Scientist: The target is an NADPH-dependent FMN reductase-like domain-containing protein from Bacillota.

Target sequence: MNILAISGSPRPARNTAGLMKLIVESAKAHVSNVDAMWCNLNDMTYSGCQSCLACKEPTARSCVRKDALAFVLDVMVASQAWVIGTPVYMGHVSGQLKLLLDRMYGFIGPNWENRLPAGKRVVVAITQGAGEECHRDLAEELAELLGRRGLETRVIRACNMRVDVPVPEFSQAVKEEAAALGKWLAGAL

Starting minibinder: FDFRDPKSREEALERAFEEAADLLRERYPDGELAEFVISRGRELAEEARDLEEAARLLLQFARRR

A model of the two together, with the target as the first chain:
């Protein structure tokens, strides 16, 4: 039983990782014998989808491209729970995360079937400097994208984040929401 | 250790990979999970011909957060 924490942030110890940690630690507090594996996409070497369509062969199980993302995709399949973190860059997920999301096309079979095992839960942790009114459509798009892959999906947004402080500062509301989402995520373990 | 000798560099990277694998086995009491991750790292090293990247990935998963 494990949680896979995937950070799309180029900064491993800042706001995004801090929000993800709140969720992961809450989940671990609710289930015994839970491992949490962490990876930072920015520390890897990989490419995006090459549009080769090899993943649409009936015998394929996922994307066939062999790089660091293939490794991450395999661990995603093996993990019952995911925490995916991203800052908002230019109104979207980080480029690092976008490349992974594109490669998840390999989880769709040639007849549009979902290749991911049932029962997975994912929390998407979004950090942004902008206020709560900004980028709501991004959170909805991510929830829909992942939901179409058969994932039970919830999104948390930490807004008004400062980037000039060494320790992330989260509001009490965000801390409470992260704790509740960690408990919910633990239901997949 | 000699950075100019390709065999010496590859041997050093192989030791680094095995050290990372040992850390992963110690970190995760579920031995099946650790061996799964190590196996995927070996596939990356072989098929992408990048042992350094594979060792670095194993270390990411082995580190405490």
């Amino acid at each position: 039983m494990n949680i896979l924490a995937i950070s799309g942030s180029p900064r491993p110890a800042r706001n995004t990782a801090g929000l993800m940690k709140l969720i992961v630690e809450s989940a671990k507090a609710h289930v015994s014998n839970v491992d949490a594996m962490w990876c930072n996409l920015n520390d890897m070497t990989y490419s995006g989808c090459q549009s080769c369509l090899a993943c649409k062969e009936p015998t394929a199980r996922s994307c066939v491209r062999k790089d660091a993302l293939a490794f991450v995709l395999d661990v995603m399949v093996a993990s019952q729970a995911w925490v995916i973190g991203t800052p908002v860059y230019m109104g979207h997920v980080s480029g690092q995360l976008k490349l992974l999301l594109d490669r998840m096309y390999g989880f769709i079979g040639p007849n549009w079937e979902n290749r991911l095992p049932a029962g997975k839960r994912v929390v998407v942790a979004i950090t942004q400097g902008a206020g709560e009114e900004c980028h709501r459509d991004l959170a909805e798009e991510l929830a829909e994208l992942l939901g179409r892959r058969g994932l039970e999906t919830r999104v948390i947004r930490a807004c008004n984040m400062r980037v000039d402080v060494p320790v992330p500062e989260f509001s009490q509301a965000v801390k409470e929401e992260a704790a509740a989402l960690g408990k919910w995520l633990a239901g997949a373990l | 250790f000699d950075f100019r000798d390709p065999k010496s560099r590859e041997e050093a990277l192989e030791r680094a990979f095995e050290e990372a694998a040992d850390l992963l086995r110690e970190r995760y009491p579920d031995g099946e999970l650790a061996e799964f991750v190590i196996s995927r790292g070996r596939e990356l090293a072989e098929e992408a011909r990048d042992l350094e990247e594979a060792a670095r990935l194993l270390l990411q998963f082995a580190r405490r957060r």

Colleague: All structures here, and all effects of mutations on binding, are computed rather than measured.

Scientist: For the first trial, tell me if R40A in the binder compromises binding.

Colleague: Yes, predicted binding is compromised. R40, on the binder's second helix, lies against target F71 and forms a salt bridge with target D74. Alanine has neither the reach nor the charge for that, which may be why the mutant cannot be placed reliably.

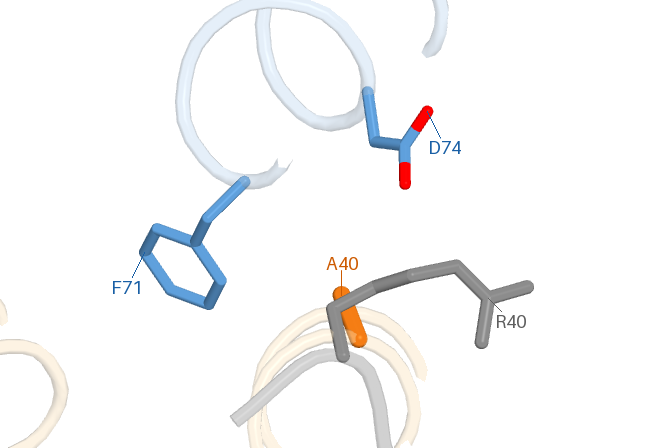
R40A beside target F71 and D74, with the old side chain gray, the new one orange and target residues blue. Here and below, any dashes link polar atoms that lie close in one sampled model; the text follows the consensus of the predictions, so the two can differ.

Scientist: Is R56K an upgrade over the baseline?

Colleague: No, it's a predicted sideways move, so the starting design stays. R56, on the binder's third helix, hydrogen-bonds to the backbone of target D43. Lysine makes no lasting contact, suggesting that bond contributes little.

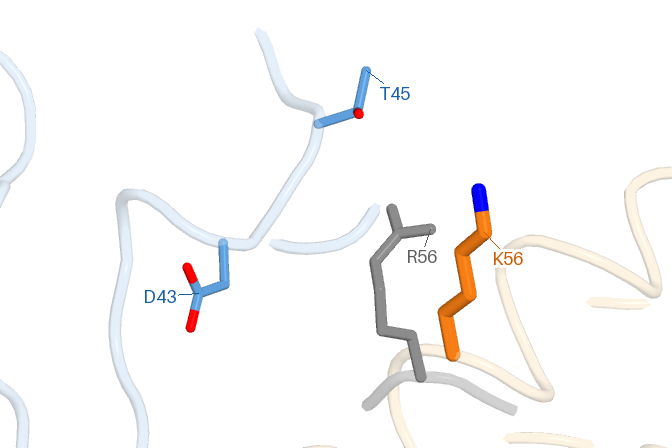
R56K near target D43 and T45.

Scientist: Does V37M/R65M weaken or strengthen the binder's grip?

Colleague: It weakens the predicted grip. Binder V37, on helix two, meets target M37 and F71, while the terminal R65 rests on target W38. The mutant has no dependable bound structure, and neither mutation can be blamed separately.

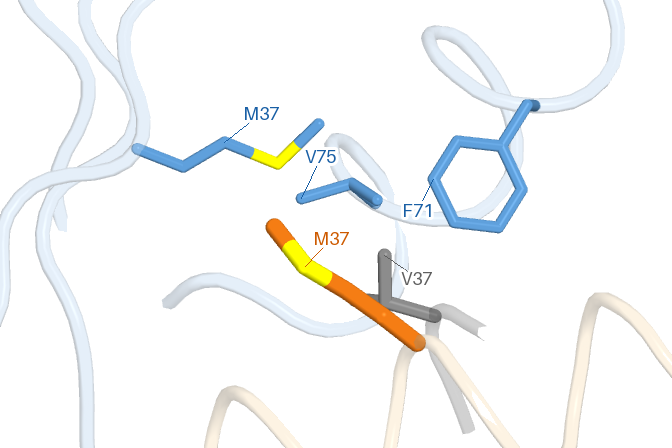
V37M with target M37, F71 and V75.

Scientist: Tell me if F61Y compromises binding.

Colleague: Yes, binding is expected to suffer. Binder F61, on helix three, nestles among target L4, M37, W38, C39, F71 and V75. Tyrosine gives no convincing placement, perhaps because its hydroxyl is costly to bury in such nonpolar surroundings.

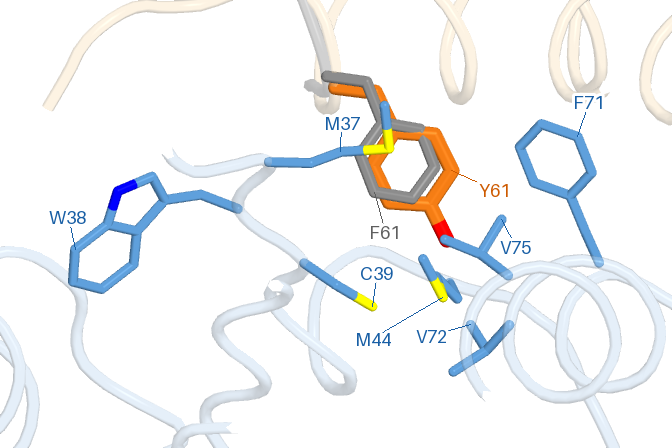
F61Y among target residues including M37, W38, C39, F71 and V75.

Scientist: Is L33W/L57V an upgrade?

Colleague: Yes, a large predicted upgrade, and it becomes the baseline. On binder helix two, W33 keeps leucine's contacts with target N2 and M37 and adds V75 and A78, so its broad ring plausibly covers more nonpolar surface. On helix three, V57 retains target M44 and F71 but loses A68. Binder E43 also gains a salt bridge to target K66, and binder R27 replaces Y28 in bonding to target A36's backbone. This trial alone cannot divide the credit.

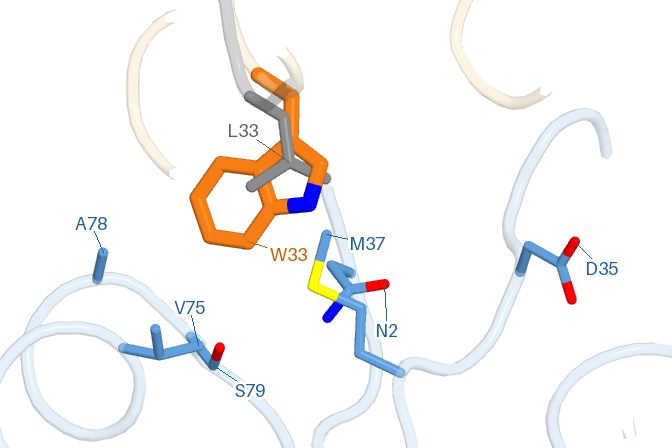
L33W with target N2, M37, V75 and A78.

Scientist: Does W33Y loosen or tighten that baseline's grip?

Colleague: It loosens the modelled grip greatly. Tryptophan spans target N2, M37, V75 and A78, whereas tyrosine leaves the complex uncertain. An aromatic ring alone seems insufficient.

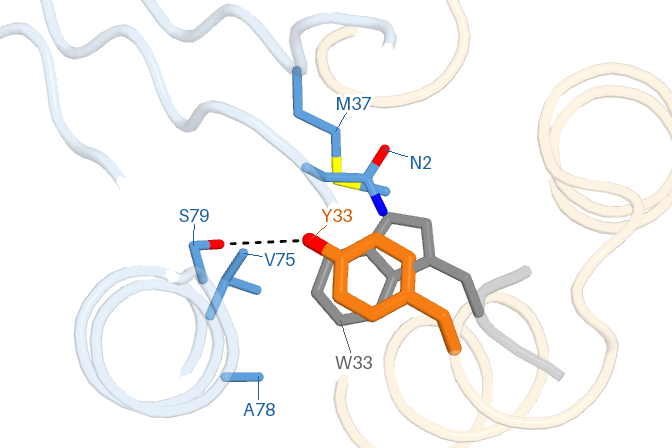
W33Y facing target N2, M37, V75 and A78.

Scientist: Does W33T compromise binding?

Colleague: Yes, computed binding falls. Threonine gives up all of tryptophan's partners and touches target M1, as binder V37 now does too. It is probably too short to span the patch.

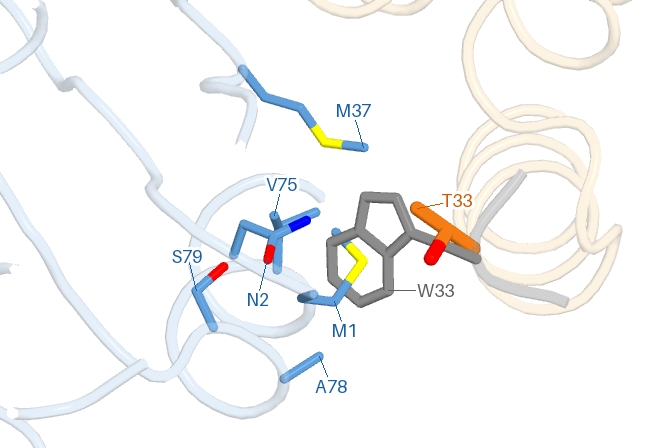
W33T near target M1, N2, M37, V75 and A78.

Scientist: Is V37I/Q60Y an upgrade over the baseline?

Colleague: No, it's a steep predicted downgrade, with no trustworthy arrangement of the pair. Binder Q60, on helix three, touches target C39 and hydrogen-bonds to target N40's backbone. Tyrosine might break that bond, or isoleucine might crowd target M37 and F71.

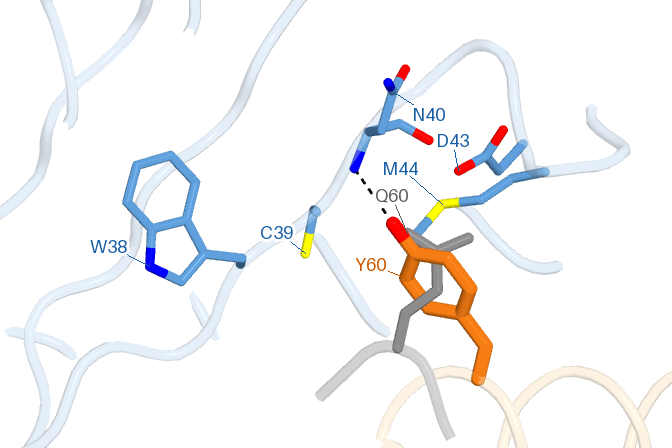
Q60Y beside target W38, C39 and N40.

Scientist: Which way does E53G shift the grip?

Colleague: It's predicted to be far weaker. Binder E53, on helix three, hydrogen-bonds to target T45's backbone and leans on target T45 and A68. Glycine holds no stable contact, and its flexibility may also unsettle the helix. New contacts from binder V57 and Q60 apparently don't compensate.

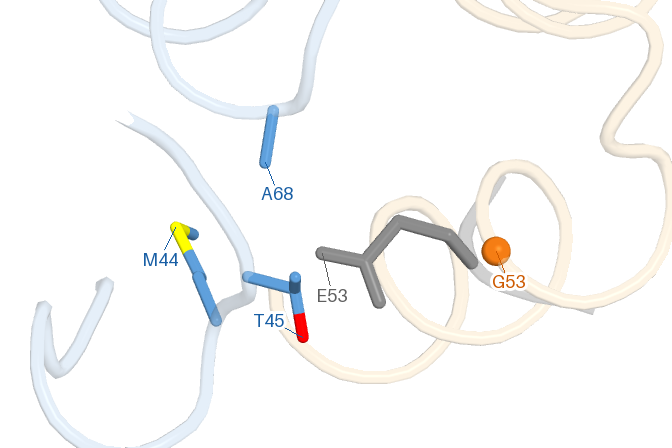
E53G with target M44, T45 and A68.

Scientist: Tell me if going back with W33L compromises binding.

Colleague: Yes, severely, in the prediction. Leucine keeps target N2 and M37 but misses V75 and A78. Since binder V57 stays, this isolates tryptophan's value in the baseline. The contacts don't explain why threonine costs less than leucine.

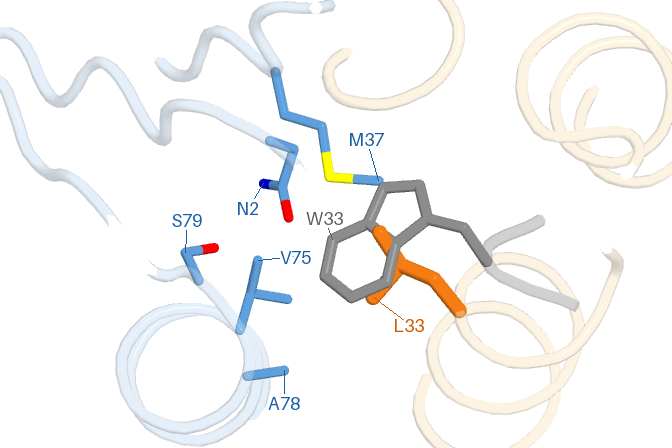
W33L against target N2, M37, V75 and A78.

Scientist: Would R64D be an upgrade?

Colleague: No, a predicted downgrade. R64, in the binder's tail, forms a salt bridge with target D35. Aspartate loses that contact, plausibly through repulsion between like charges, and binder R27's bridge to the same residue disappears too.

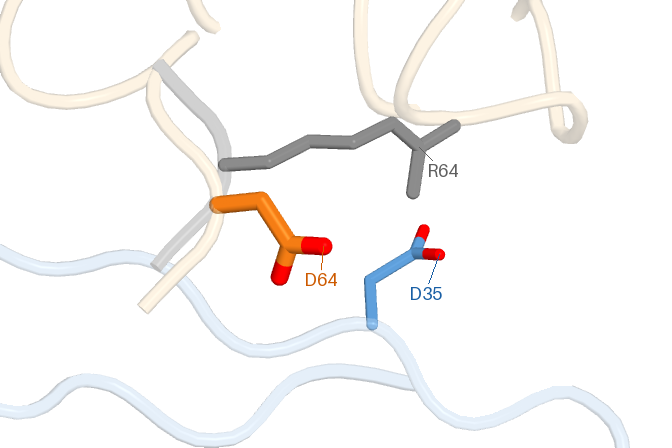
R64D near target D35.

Scientist: Does E47I weaken or strengthen the grip?

Colleague: It sharply weakens the computed grip. Binder E47, on helix two, lies along target K66 and pairs with its charge. Isoleucine cannot form that salt bridge, a possible reason no clear binding mode emerges.

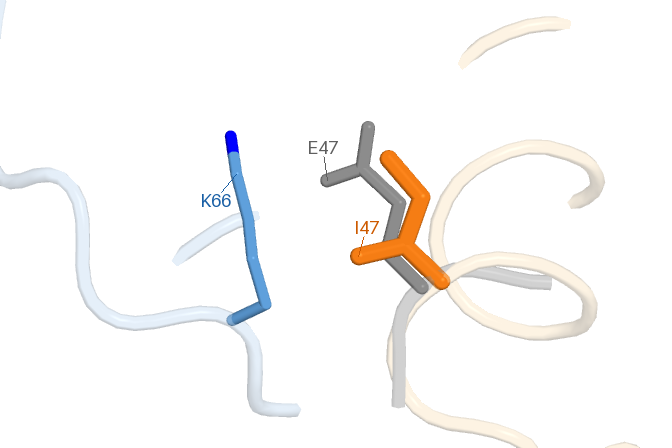
E47I beside target K66.

Scientist: Does A54L/V57W compromise binding?

Colleague: Yes, predicted binding drops a long way. On binder helix three, A54 only grazes target F71, while V57 sits against target M44 and F71. Enlarging both may overcrowd this area, but the mutant's structure is too uncertain to tell.

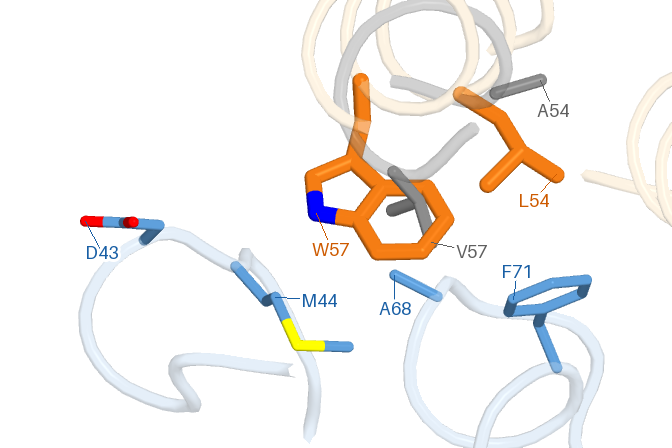
A54L/V57W with target D43, M44, A68 and F71.

Scientist: Does V37F improve on the baseline?

Colleague: No, it's a modelled step down. Phenylalanine keeps target M37 and F71 and reaches V75, but binder W33 loses target V75, and binder Y28 loses target D35 and M37. The ring seems to gain contact at its neighbours' expense.

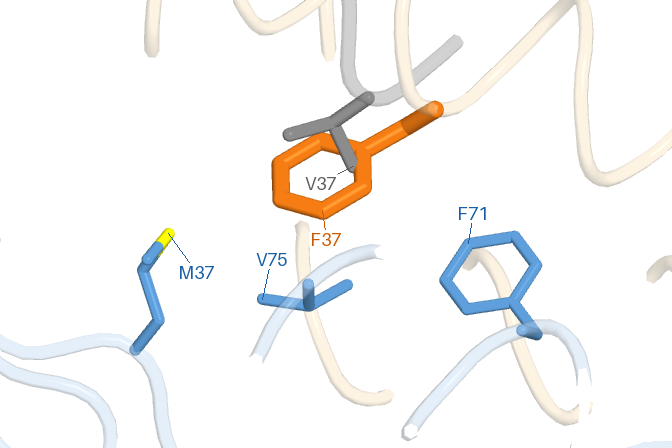
V37F among target M37, F71 and V75.

Scientist: Is the grip weaker or stronger with E53G/V57A?

Colleague: Much weaker, by prediction. Glycine again loses target T45 and A68, and alanine keeps target F71 but drops M44. E53G is already very costly alone, so alanine's share is unclear.

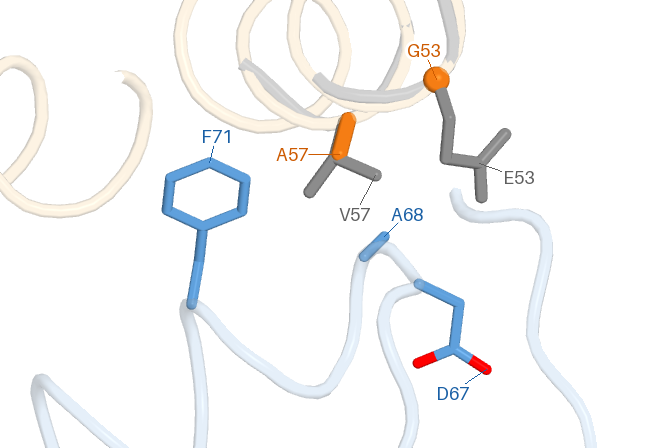
E53G/V57A near target D67, A68 and F71, with the old binder laid onto the new pose.

Scientist: Tell me if L44K compromises binding.

Colleague: It doesn't; it greatly strengthens predicted binding and is kept. Binder L44, on helix two, touches target D67, A68 and F71, whereas lysine lies along target A70, F71 and D74. Its carbon chain may preserve nonpolar packing while its charge complements that aspartate, though it shows no salt bridge.

Other shifts could contribute. In a binder loop, Y28 gains hydrogen bonds to the backbones of target M1 and D35, and P29 meets target N33. Meanwhile binder W33 lets go of target M37 and V75, and binder R40 leaves target F71.

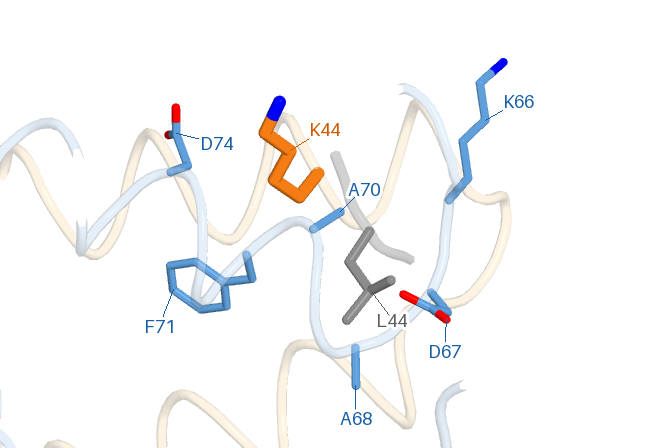
L44K with target D67, A68, A70, F71 and D74.

Scientist: Which design is best overall?

Colleague: L33W/L44K/L57V, which is predicted to bind far better than the start and has a confidently modelled interface.

Final sequence: FDFRDPKSREEALERAFEEAADLLRERYPDGEWAEFVISRGREKAEEARDLEEAARVLLQFARRR

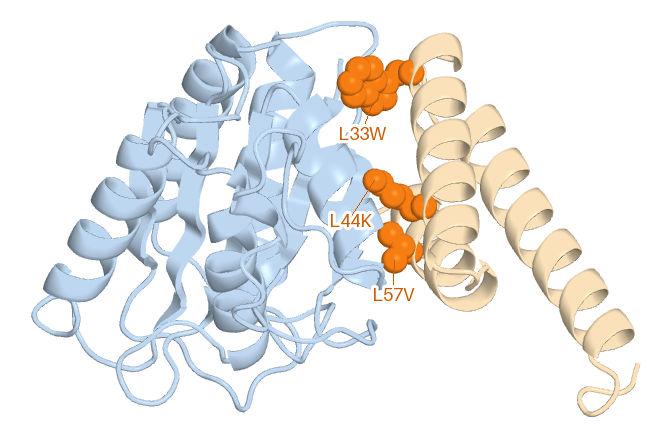
The final complex, with the target pale blue, the binder pale orange and the L33W/L44K/L57V side chains as orange spheres.

Scientist: What does this target want from a binder?

Colleague: The predictions favor a closely fitted nonpolar centre over target M37, M44, F71 and V75, supplied by binder F61, L58 and the compact valines at 37 and 57. Beside it, tryptophan is the best residue tried at binder position 33, finally covering target M1, N2, A78 and S79.

Around that centre, they favor long, positive side chains at binder 40 and 44, near target D74, and glutamate at binder 53, against target A68. Binder E47 and R64 also beat their replacements, although their salt bridges are absent from the final model. Binder Y28 and Q60 hydrogen-bond to the target backbone, but their individual value is untested.

The predictions argue against tyrosine at binder 61, phenylalanine at 37, glycine at 53, and removing or reversing the charges at 40, 47 and 64. Extra bulk at binder 54 and 57 also looks unfavorable, at least when added together.